Scientist: The target is a cupin from a Planctomycetaceae bacterium: MALGPVDKTKCTHRTIFPGVDIYTKAGNEMMVSLVEFQPGAVVEEHEHPHEQVGTVVQGRARFIVDGVENVLGPGDMYVIPGGVRHKVVALDEPVTAFDVFHPIREDYL

The starting antibody Fv, with heavy (HC) and light (LC) chains each numbered sequentially, is: VH: QVQLQQSGPELVRPGASVKMSCKASGYTFTSYNMHWVKQRPGQALEWIGMINTYDGKETLNQKFRGKATLNVDKSSNTAYMQLSSLTSEDSAVYYCARSAPKSFYWGQGTTLTVSS VL: DIQMTQSPASLSASVGETVTITCRASENIDNFLTWYQQKQGKSPQLLVYNADKLAEGVPSRFSGSGSGTQFSLKINSLQPEDFGGYFCQHRFRRPDTFGGGTKLEVK

The two are predicted to dock like this:
């Protein structure tokens, strides 16, 4: 498998909620996901077996993780263990986040 | 089509254990957690717990620790729940349910009757 | 644990009437509230998720509203198939808990 740069044209693109687009690429064990939110867009509450870690790259968003809310901005990191309920709400500007999943999310392939 | 097919009704005596199954089809089994729910007439439904179908790690409602044990067999796309030390309070319909961002998909239920 | 208080426990109504069922959470659960319909002897069926979003295939006469601690399910112009059980569930943090249910019966 080539280890060179991966731009968005090499990713699988999905619109997972209104105004929320993801661009994903899997390695052998993990998956990267670039998430782009329109202002005010919402990743509604959900859970999955995959552990999800990541950071906000641009903009600010409300993260509600296991019932605890924090506003995160650029450089803030989060850890969401498998099975933990979470919701993300972009504030009044576009948000970009970068996520890594383990194991690979086969539903995103 | 997402389908959760649960095992048939069980009639057991107090003090025994029972193991019920939930066979999944129509989706990638390891991409979604499996939940278990208890329903008794006249009482609110109770969340028993869930199992991470990829790594087999259970998360139980504290009320069911020591009562319920959750397992999966990835090769057969099947989740299992064992209930131990049965009493009449365990008589109920038990559902498995797969979560998704916009919905739960429920099995048809397994009726457990514990009688002396 | 978060307690869900659902009311009324039972409700009698006629075809064509409008009814409202409520759930109150003991603490703020944002919009992490789900409504289900359950006919006797059947598994639950999703009606509303995220407090106010209709599930696929659910008739538009159903609507959910609310956030925080107060939530409602409204059924406009009841049809014969709408009689049965209804309950809410929060999904804010573990353990999930459920409302006590409402039995909707024909008058």
């Amino acid at each position: 498998m080539a280890l060179g740069p991966v731009d968005k044209t090499k990713c699988t693109h999905r619109t997972i909620f209104p105004g929320v687009d993801i661009y994903t690429k899997a390695g052998n064990e993990m998956m990267v996901s670039l998430v782009e939110f329109q202002p005010g867009a919402v990743v509604e509450e959900h859970e999955h077996p995959h552990e999800q870690v990541g950071t906000v790259v641009q903009g600010r968003a409300r993260f509600i993780v296991d019932g605890v809310e924090n506003v995160l901005g650029p450089g803030d990191m989060y850890v969401i263990p498998g099975g933990v309920r979470h919701k993300v709400v972009a504030l009044d500007e576009p948000v970009t986040a970068f996520d890594v999943f383990h194991p690979i999310r086969e539903d995103y392939l | 089509q997402v389908q959760l097919q649960q095992s048939g009704p069980e009639l057991v005596r107090p003090g025994a254990s029972v193991k019920m199954s939930c066979k999944a089809s129509g989706y990638t089994f390891t991409s979604y957690n499996m939940h278990w729910v208890k329903q008794r007439p006249g009482q609110a439904l109770e969340w028993i717990g869930m199992i991470n179908t990829y790594d087999g790690k259970e998360t139980l409602n504290q009320k069911f620790r020591g009562k319920a044990t959750l397992n999966v067999d990835k090769s057969s796309n099947t989740a299992y729940m064992q209930l131990s030390s049965l009493t009449s309070e365990d008589s109920a319909v038990y559902y498995c349910a797969r979560s998704a961002p916009k919905s739960f998909y429920w099995g048809q239920g397994t009726t457990l009757t514990v009688s002396s | 644990d978060i307690q869900m208080t659902q009311s009324p426990a039972s409700l009698s109504a006629s075809v064509g009437e409008t009814v409202t069922i409520t759930c109150r959470a003991s603490e703020n659960i944002d919009n992490f509230l789900t409504w289900y319909q359950q006919k006797q002897g059947k598994s639950p069926q999703l009606l509303v998720y995220n407090a106010d979003k209709l599930a696929e295939g659910v008739p538009s006469r159903f609507s959910g509203s609310g956030s925080g601690t107060q939530f409602s399910l409204k059924i406009n112009s009841l049809q014969p198939e709408d009689f049965g059980g209804y309950f809410c569930q929060h999904r804010f943090r573990r353990p999930d808990t459920f409302g006590g249910g409402t039995k909707l019966e024909v008058k």

Colleague: All structures and outcomes here are computed predictions, untested by experiment.

Scientist: What does HC Tyr54Leu with LC Asn31Trp/Arg91Lys do?

Colleague: HC Tyr54 rests on target Pro103, LC Asn31 hydrogen-bonds to target Glu44 and Lys87, and LC Arg91 engages target Glu45 and Arg85. The candidate is predicted to weaken binding greatly. No reliable pose emerges; tryptophan may crowd a polar spot, but no edit is isolated.

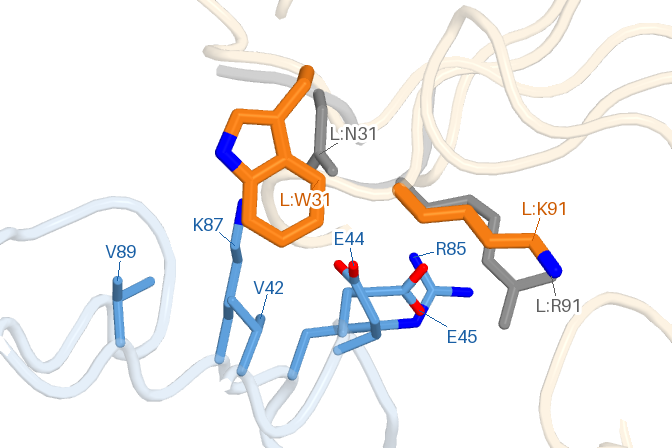
LC Asn31Trp/Arg91Lys overlaid on the earlier pose, with old side chains gray, new ones orange, and target residues, including Glu44, Glu45, Arg85 and Lys87, blue. Throughout, dashed lines are the polar contacts of just the one model drawn; the text counts only contacts that most of the models share.

Scientist: And HC Phe104Val with LC Phe32Leu/Asp96Leu?

Colleague: HC Phe104 grazes target Arg85, which forms a salt bridge with LC Asp96. LC Phe32 lies against target Glu45, Ile64 and Lys87. Predicted binding weakens sharply, leaving the pose uncertain. Removing the acid may contribute.

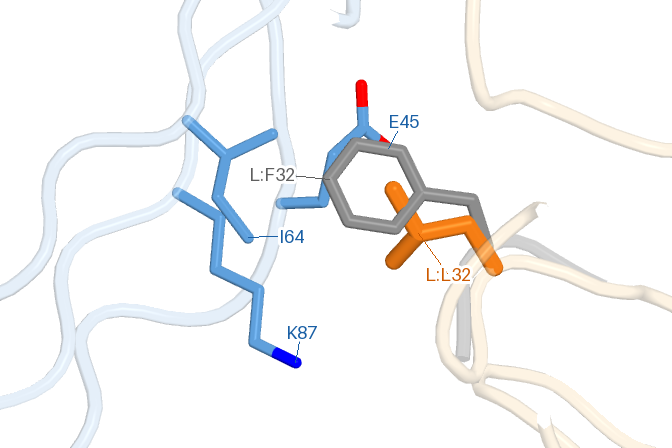
LC Phe32Leu beside target Glu45, Ile64 and Lys87.

Scientist: What about HC Tyr32Phe with LC Asp96Met?

Colleague: The tyrosine brushes target Pro49 and Asp107, and the aspartate pairs with target Arg85. This is also predicted to weaken binding greatly, with no dependable pose. Suspicion again falls on replacing LC Asp96.

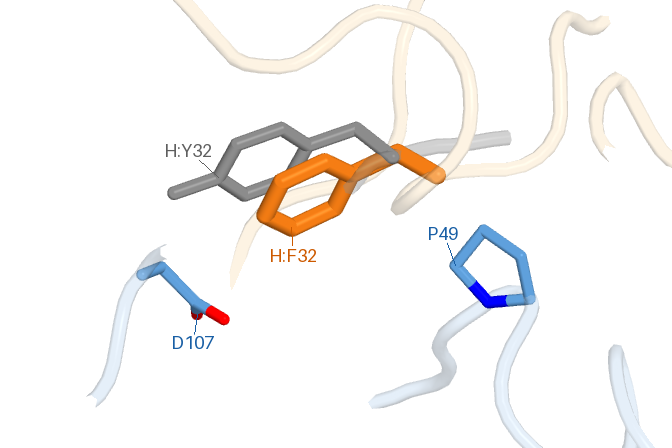
HC Tyr32Phe overlaid on the earlier pose near target Pro49 and Asp107.

Scientist: How does LC Phe32Asp fare?

Colleague: It removes the ring touching target Glu45, Ile64 and Lys87. Predicted binding is about unchanged, so the starting design remains the incumbent. The aspartate bridges to target Arg85, perhaps offsetting repulsion from Glu45 and the loss of salt bridges from LC Asp30 to target Arg62 and LC Arg91 to target Glu45.

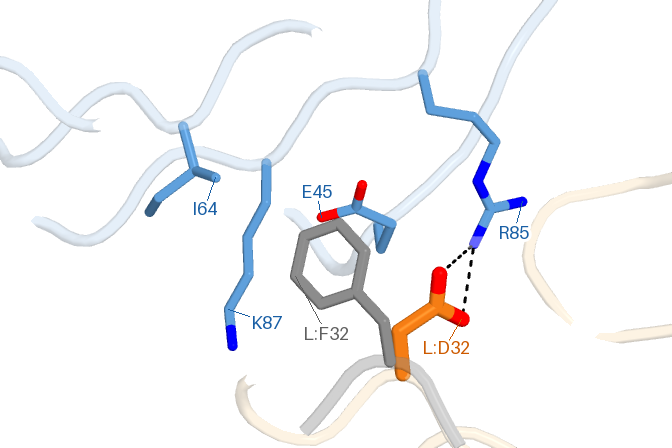
LC Phe32Asp among target Glu45, Ile64, Arg85 and Lys87.

Scientist: And HC Ala100Glu?

Colleague: This CDR-H3 alanine has no lasting target contact. The edit is predicted to strengthen binding and enters the incumbent. The glutamate has no steady partner on the target either, so contacts don't explain the gain.

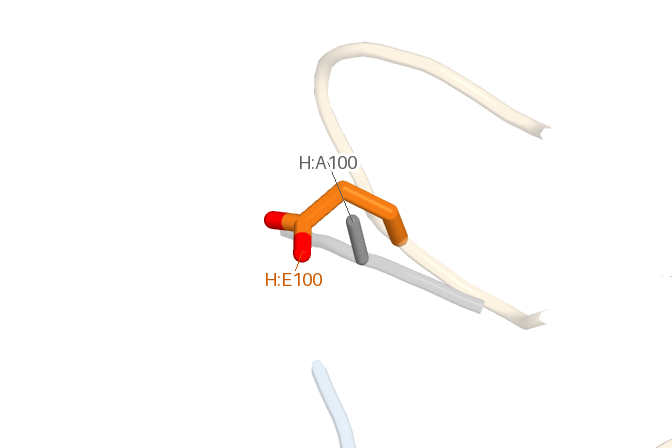
HC Ala100Glu, with no target residue close enough to draw.

Scientist: What of HC Glu58Gln with LC Asn31Asp/Arg94Ser?

Colleague: HC Glu58 lacks a steady target partner, LC Asn31 bonds to target Glu44 and Lys87, and LC Arg94 bridges to target Glu47 while lying against the like-charged Arg85. Modelled binding holds level, and the incumbent stays. LC Asp31 now pairs with target Lys87, which LC Asp30 releases, and LC Ser94 makes a backbone hydrogen bond to target Asp66. Gains and losses may cancel.

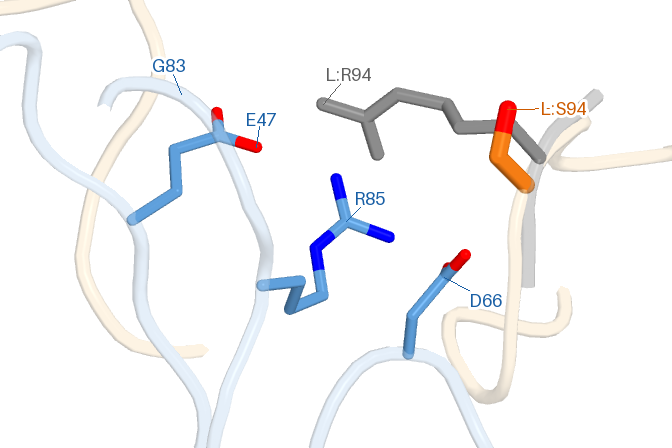
LC Arg94Ser with target Glu47, Asp66, Gly83 and Arg85.

Scientist: What happens with HC Thr30Phe/Tyr32Met/Asn33Arg?

Colleague: In CDR-H1, Thr30 and Tyr32 skim target Pro49, while HC Asn33 sits against it and hydrogen-bonds to target Glu47. Binding is predicted to weaken severely. No credible pose results; the larger side chains at HC 30 and 33 may not fit.

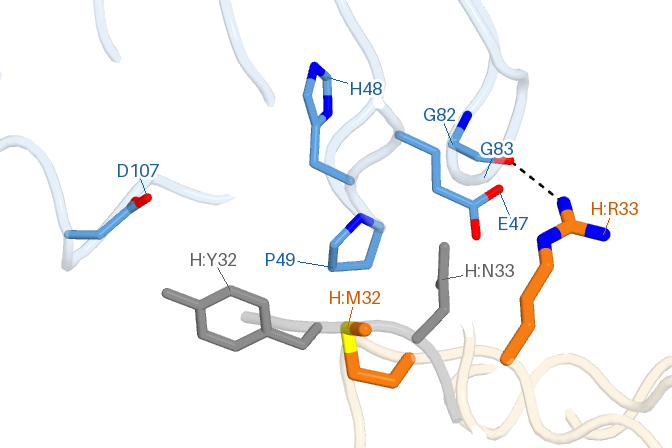
HC Tyr32Met/Asn33Arg near target Glu47, His48, Pro49 and Asp107.

Scientist: And HC Asn52Asp with LC Asn50Asp/Phe92Leu?

Colleague: HC Asn52 hydrogen-bonds to the backbone of target Pro49, LC Asn50 touches target Glu44, and LC Phe92 covers target Gly67. The prediction is much weaker binding, without a settled pose. Plausibly, aspartate cannot donate that hydrogen bond, and an acid facing Glu44 is repelled.

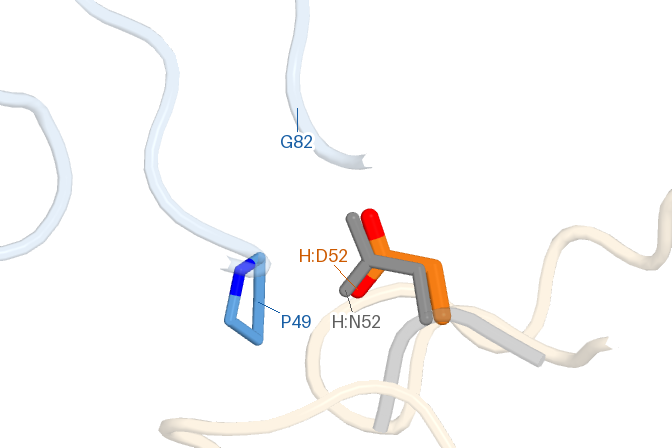
HC Asn52Asp overlaid on the earlier pose beside target Pro49 and Gly82.

Scientist: What does HC Phe104Asp do?

Colleague: In the incumbent this ring has no persistent target contact. Predicted binding stays about the same, and the edit is dropped. The aspartate is similarly unengaged, suggesting a peripheral position, although HC Met50 loses touch with target Gly83.

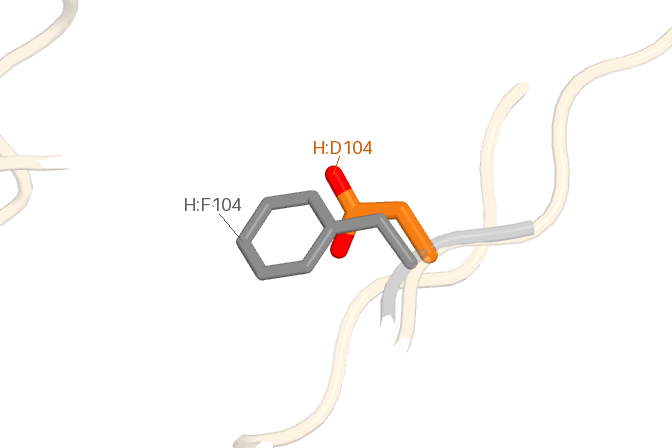
HC Phe104Asp, with no target residue near enough to show.

Scientist: How about HC Tyr54Gly with LC Phe92Ser/Asp96Leu?

Colleague: The original residues meet target Pro103, Gly67 and Arg85, respectively. This candidate is predicted to weaken binding greatly. Its placement is unresolved, and losing either ring or the acid could be responsible.

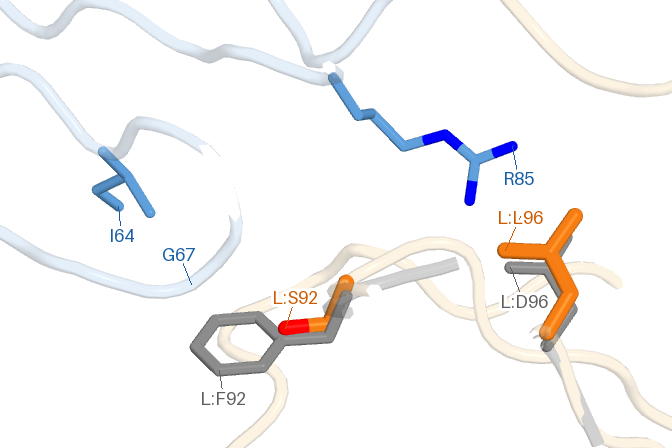
LC Phe92Ser/Asp96Leu overlaid on the earlier pose with target Ile64, Gly67 and Arg85.

Scientist: And HC Met50Ile/Lys102Asp with LC Arg91His?

Colleague: HC Met50 touches target Gly83, HC Lys102 touches target Phe17, and LC Arg91 engages target Glu45 and Arg85. Little change in binding is predicted, so the incumbent stands. The Phe17 and Glu45 contacts go, as does LC Asp96's salt bridge. Histidine keeps the packing and backbone hydrogen bond with target Arg85, which may matter more than its charge.

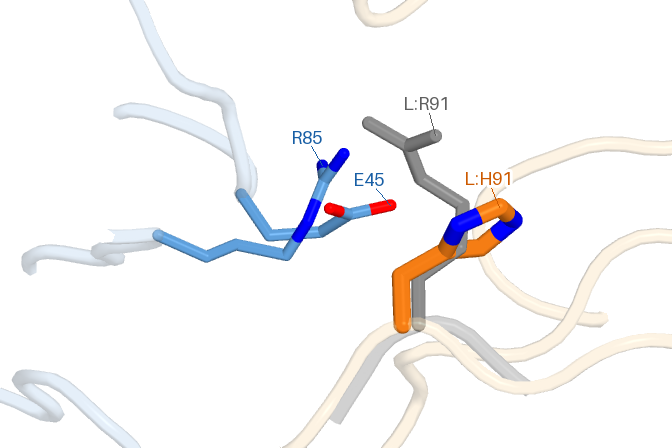
LC Arg91His beside target Glu45 and Arg85.

Scientist: What about LC Asp96Pro?

Colleague: This CDR-L3 acid pairs with target Arg85. Replacing it alone is predicted to weaken binding drastically, with no trustworthy pose. Since the previous candidate tolerates losing that bridge, the aspartate may also support the loop's shape, which proline could distort.

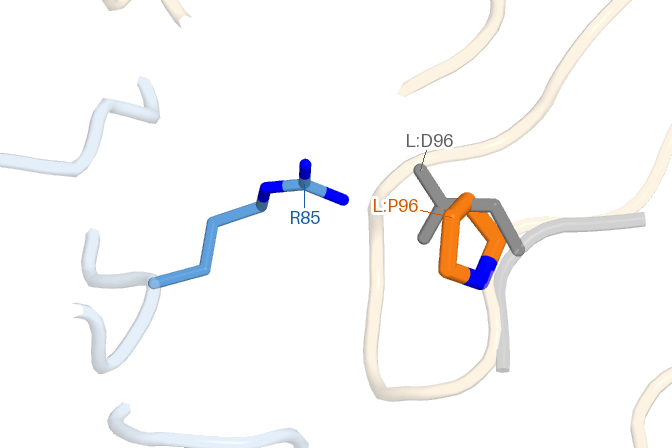
LC Asp96Pro overlaid on the earlier pose near target Arg85.

Scientist: And HC Tyr54Phe with LC Asp30Glu?

Colleague: The tyrosine contacts target Pro103, and the aspartate bridges to target Arg62 and Lys87. Modelled binding weakens greatly. Both edits are conservative, and without a reliable pose it is unclear whether the missing hydroxyl or the longer acid matters.

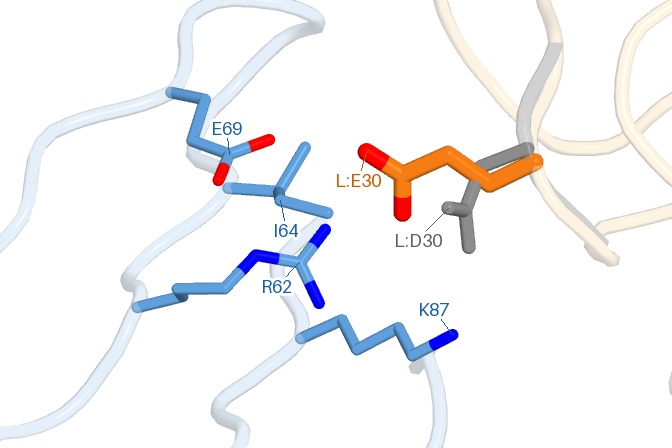
LC Asp30Glu overlaid on the earlier pose among target Arg62, Ile64, Glu69 and Lys87.

Scientist: How does HC Thr30Lys/Asn33Leu fare?

Colleague: The threonine grazes target Pro49; the asparagine contacts Pro49 and bonds to target Glu47. The pair is predicted to strengthen binding and is carried forward. HC Lys30 forms a salt bridge with Glu106 on a target helix, while HC Leu33 nestles against target loop residues Glu47, His48, Pro49 and Gly83. Charge pairing, broader packing or both could account for it.

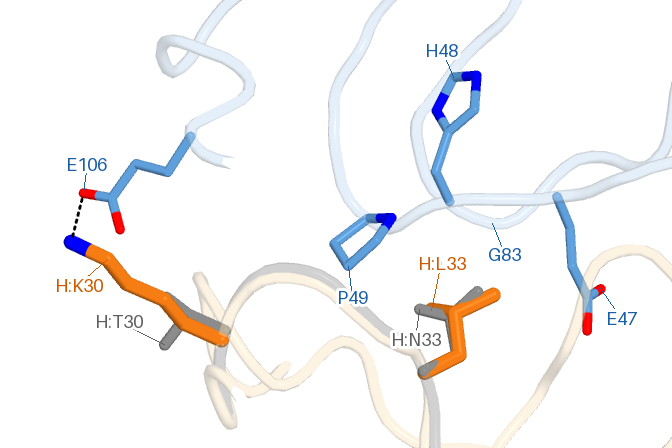
HC Thr30Lys/Asn33Leu with target Glu47, His48, Pro49, Gly83 and Glu106.

Scientist: What of HC Tyr32Phe/Lys102Pro with LC Arg94Gln?

Colleague: By now HC Tyr32 only brushes target Pro49, HC Lys102 has no steady target partner, and LC Arg94 skims target Asp66 and Gly83. Predicted binding strengthens, making this the incumbent. LC Gln94 gains a backbone hydrogen bond to target Asp66, while the HC positions gain no contacts. LC Asp30 settles against target Ile64, though the bridges from LC Arg91 to target Glu45 and LC Asp96 to target Arg85 disappear. The new bond or a proline-stiffened loop may help, but neither is isolated.

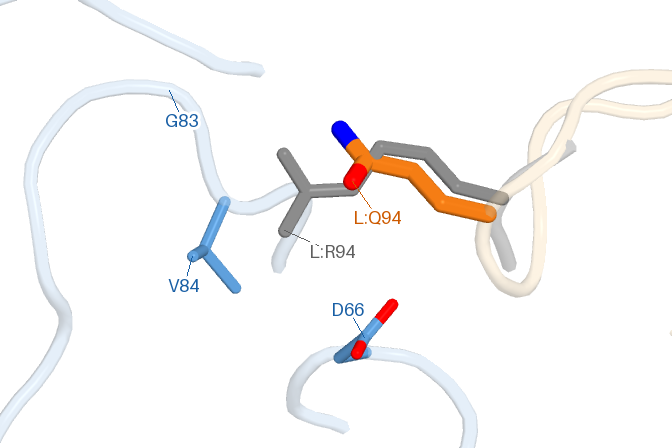
LC Arg94Gln near target Asp66, Gly83 and Val84.

Scientist: And LC Asn31Asp by itself?

Colleague: The amide hydrogen-bonds to target Glu44 and Lys87. The edit is predicted to weaken binding and is not kept. Aspartate pairs with Lys87 but sits close to Glu44's negative charge, a likely penalty. That close approach is absent from the earlier, neutral candidate containing this edit, so context seems to matter.

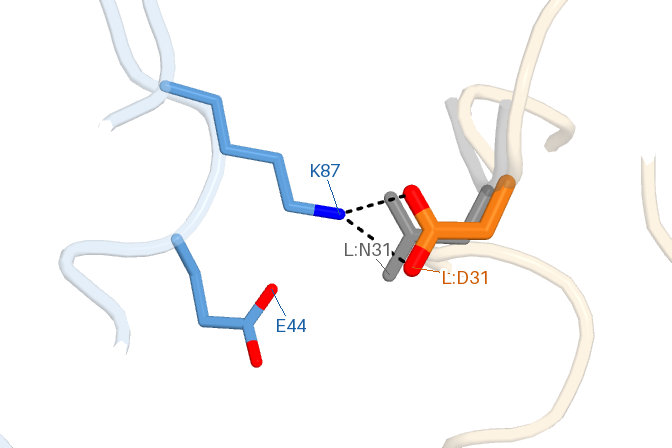
LC Asn31Asp beside target Glu44 and Lys87.

Scientist: Which design is best overall?

Colleague: The incumbent, carrying HC Thr30Lys/Tyr32Phe/Asn33Leu/Ala100Glu/Lys102Pro and LC Arg94Gln, is predicted to bind far more strongly than the start, with a confidently modelled interface: VH: QVQLQQSGPELVRPGASVKMSCKASGYTFKSFLMHWVKQRPGQALEWIGMINTYDGKETLNQKFRGKATLNVDKSSNTAYMQLSSLTSEDSAVYYCARSEPPSFYWGQGTTLTVSS VL: DIQMTQSPASLSASVGETVTITCRASENIDNFLTWYQQKQGKSPQLLVYNADKLAEGVPSRFSGSGSGTQFSLKINSLQPEDFGGYFCQHRFRQPDTFGGGTKLEVK

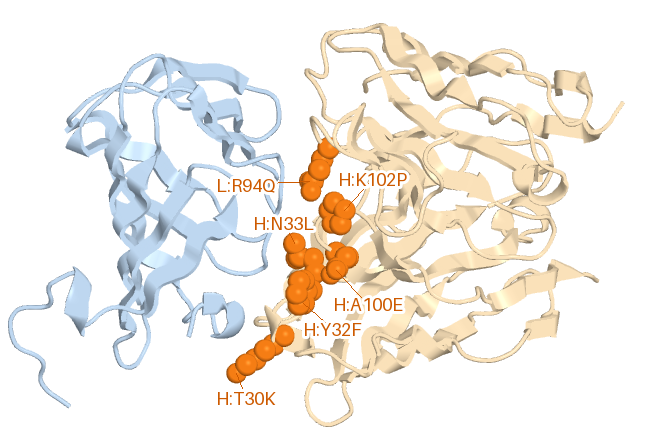
The final complex, with the target pale blue, the binder pale orange and changed side chains as orange spheres.

Scientist: So what does this target want from a binder?

Colleague: The predictions favor surrounding the target's Glu47 to Pro49 loop with hydrogen-bonding side chains at HC His35, Ser99 and Asn52, plus nonpolar packing from HC Leu33. That leucine is favored together with a positive HC Lys30 facing target Glu106, while HC Tyr54 lays a ring on target Pro103.

On the LC, they favor a short acid at 30 for target Lys87, a neutral amide at 31 between target Glu44 and Lys87, and a ring at 92 over target Ile64 and Gly67. Backbone hydrogen bonds link LC 91 to target Arg85 and LC 94 to target Asp66.

They argue against replacing LC Asp96, even though its salt bridge comes and goes, and against putting acids close to target Glu44. Changing HC Tyr54 or LC Phe92, or placing arginine at HC 33, also looks risky, although that evidence comes only from combined edits.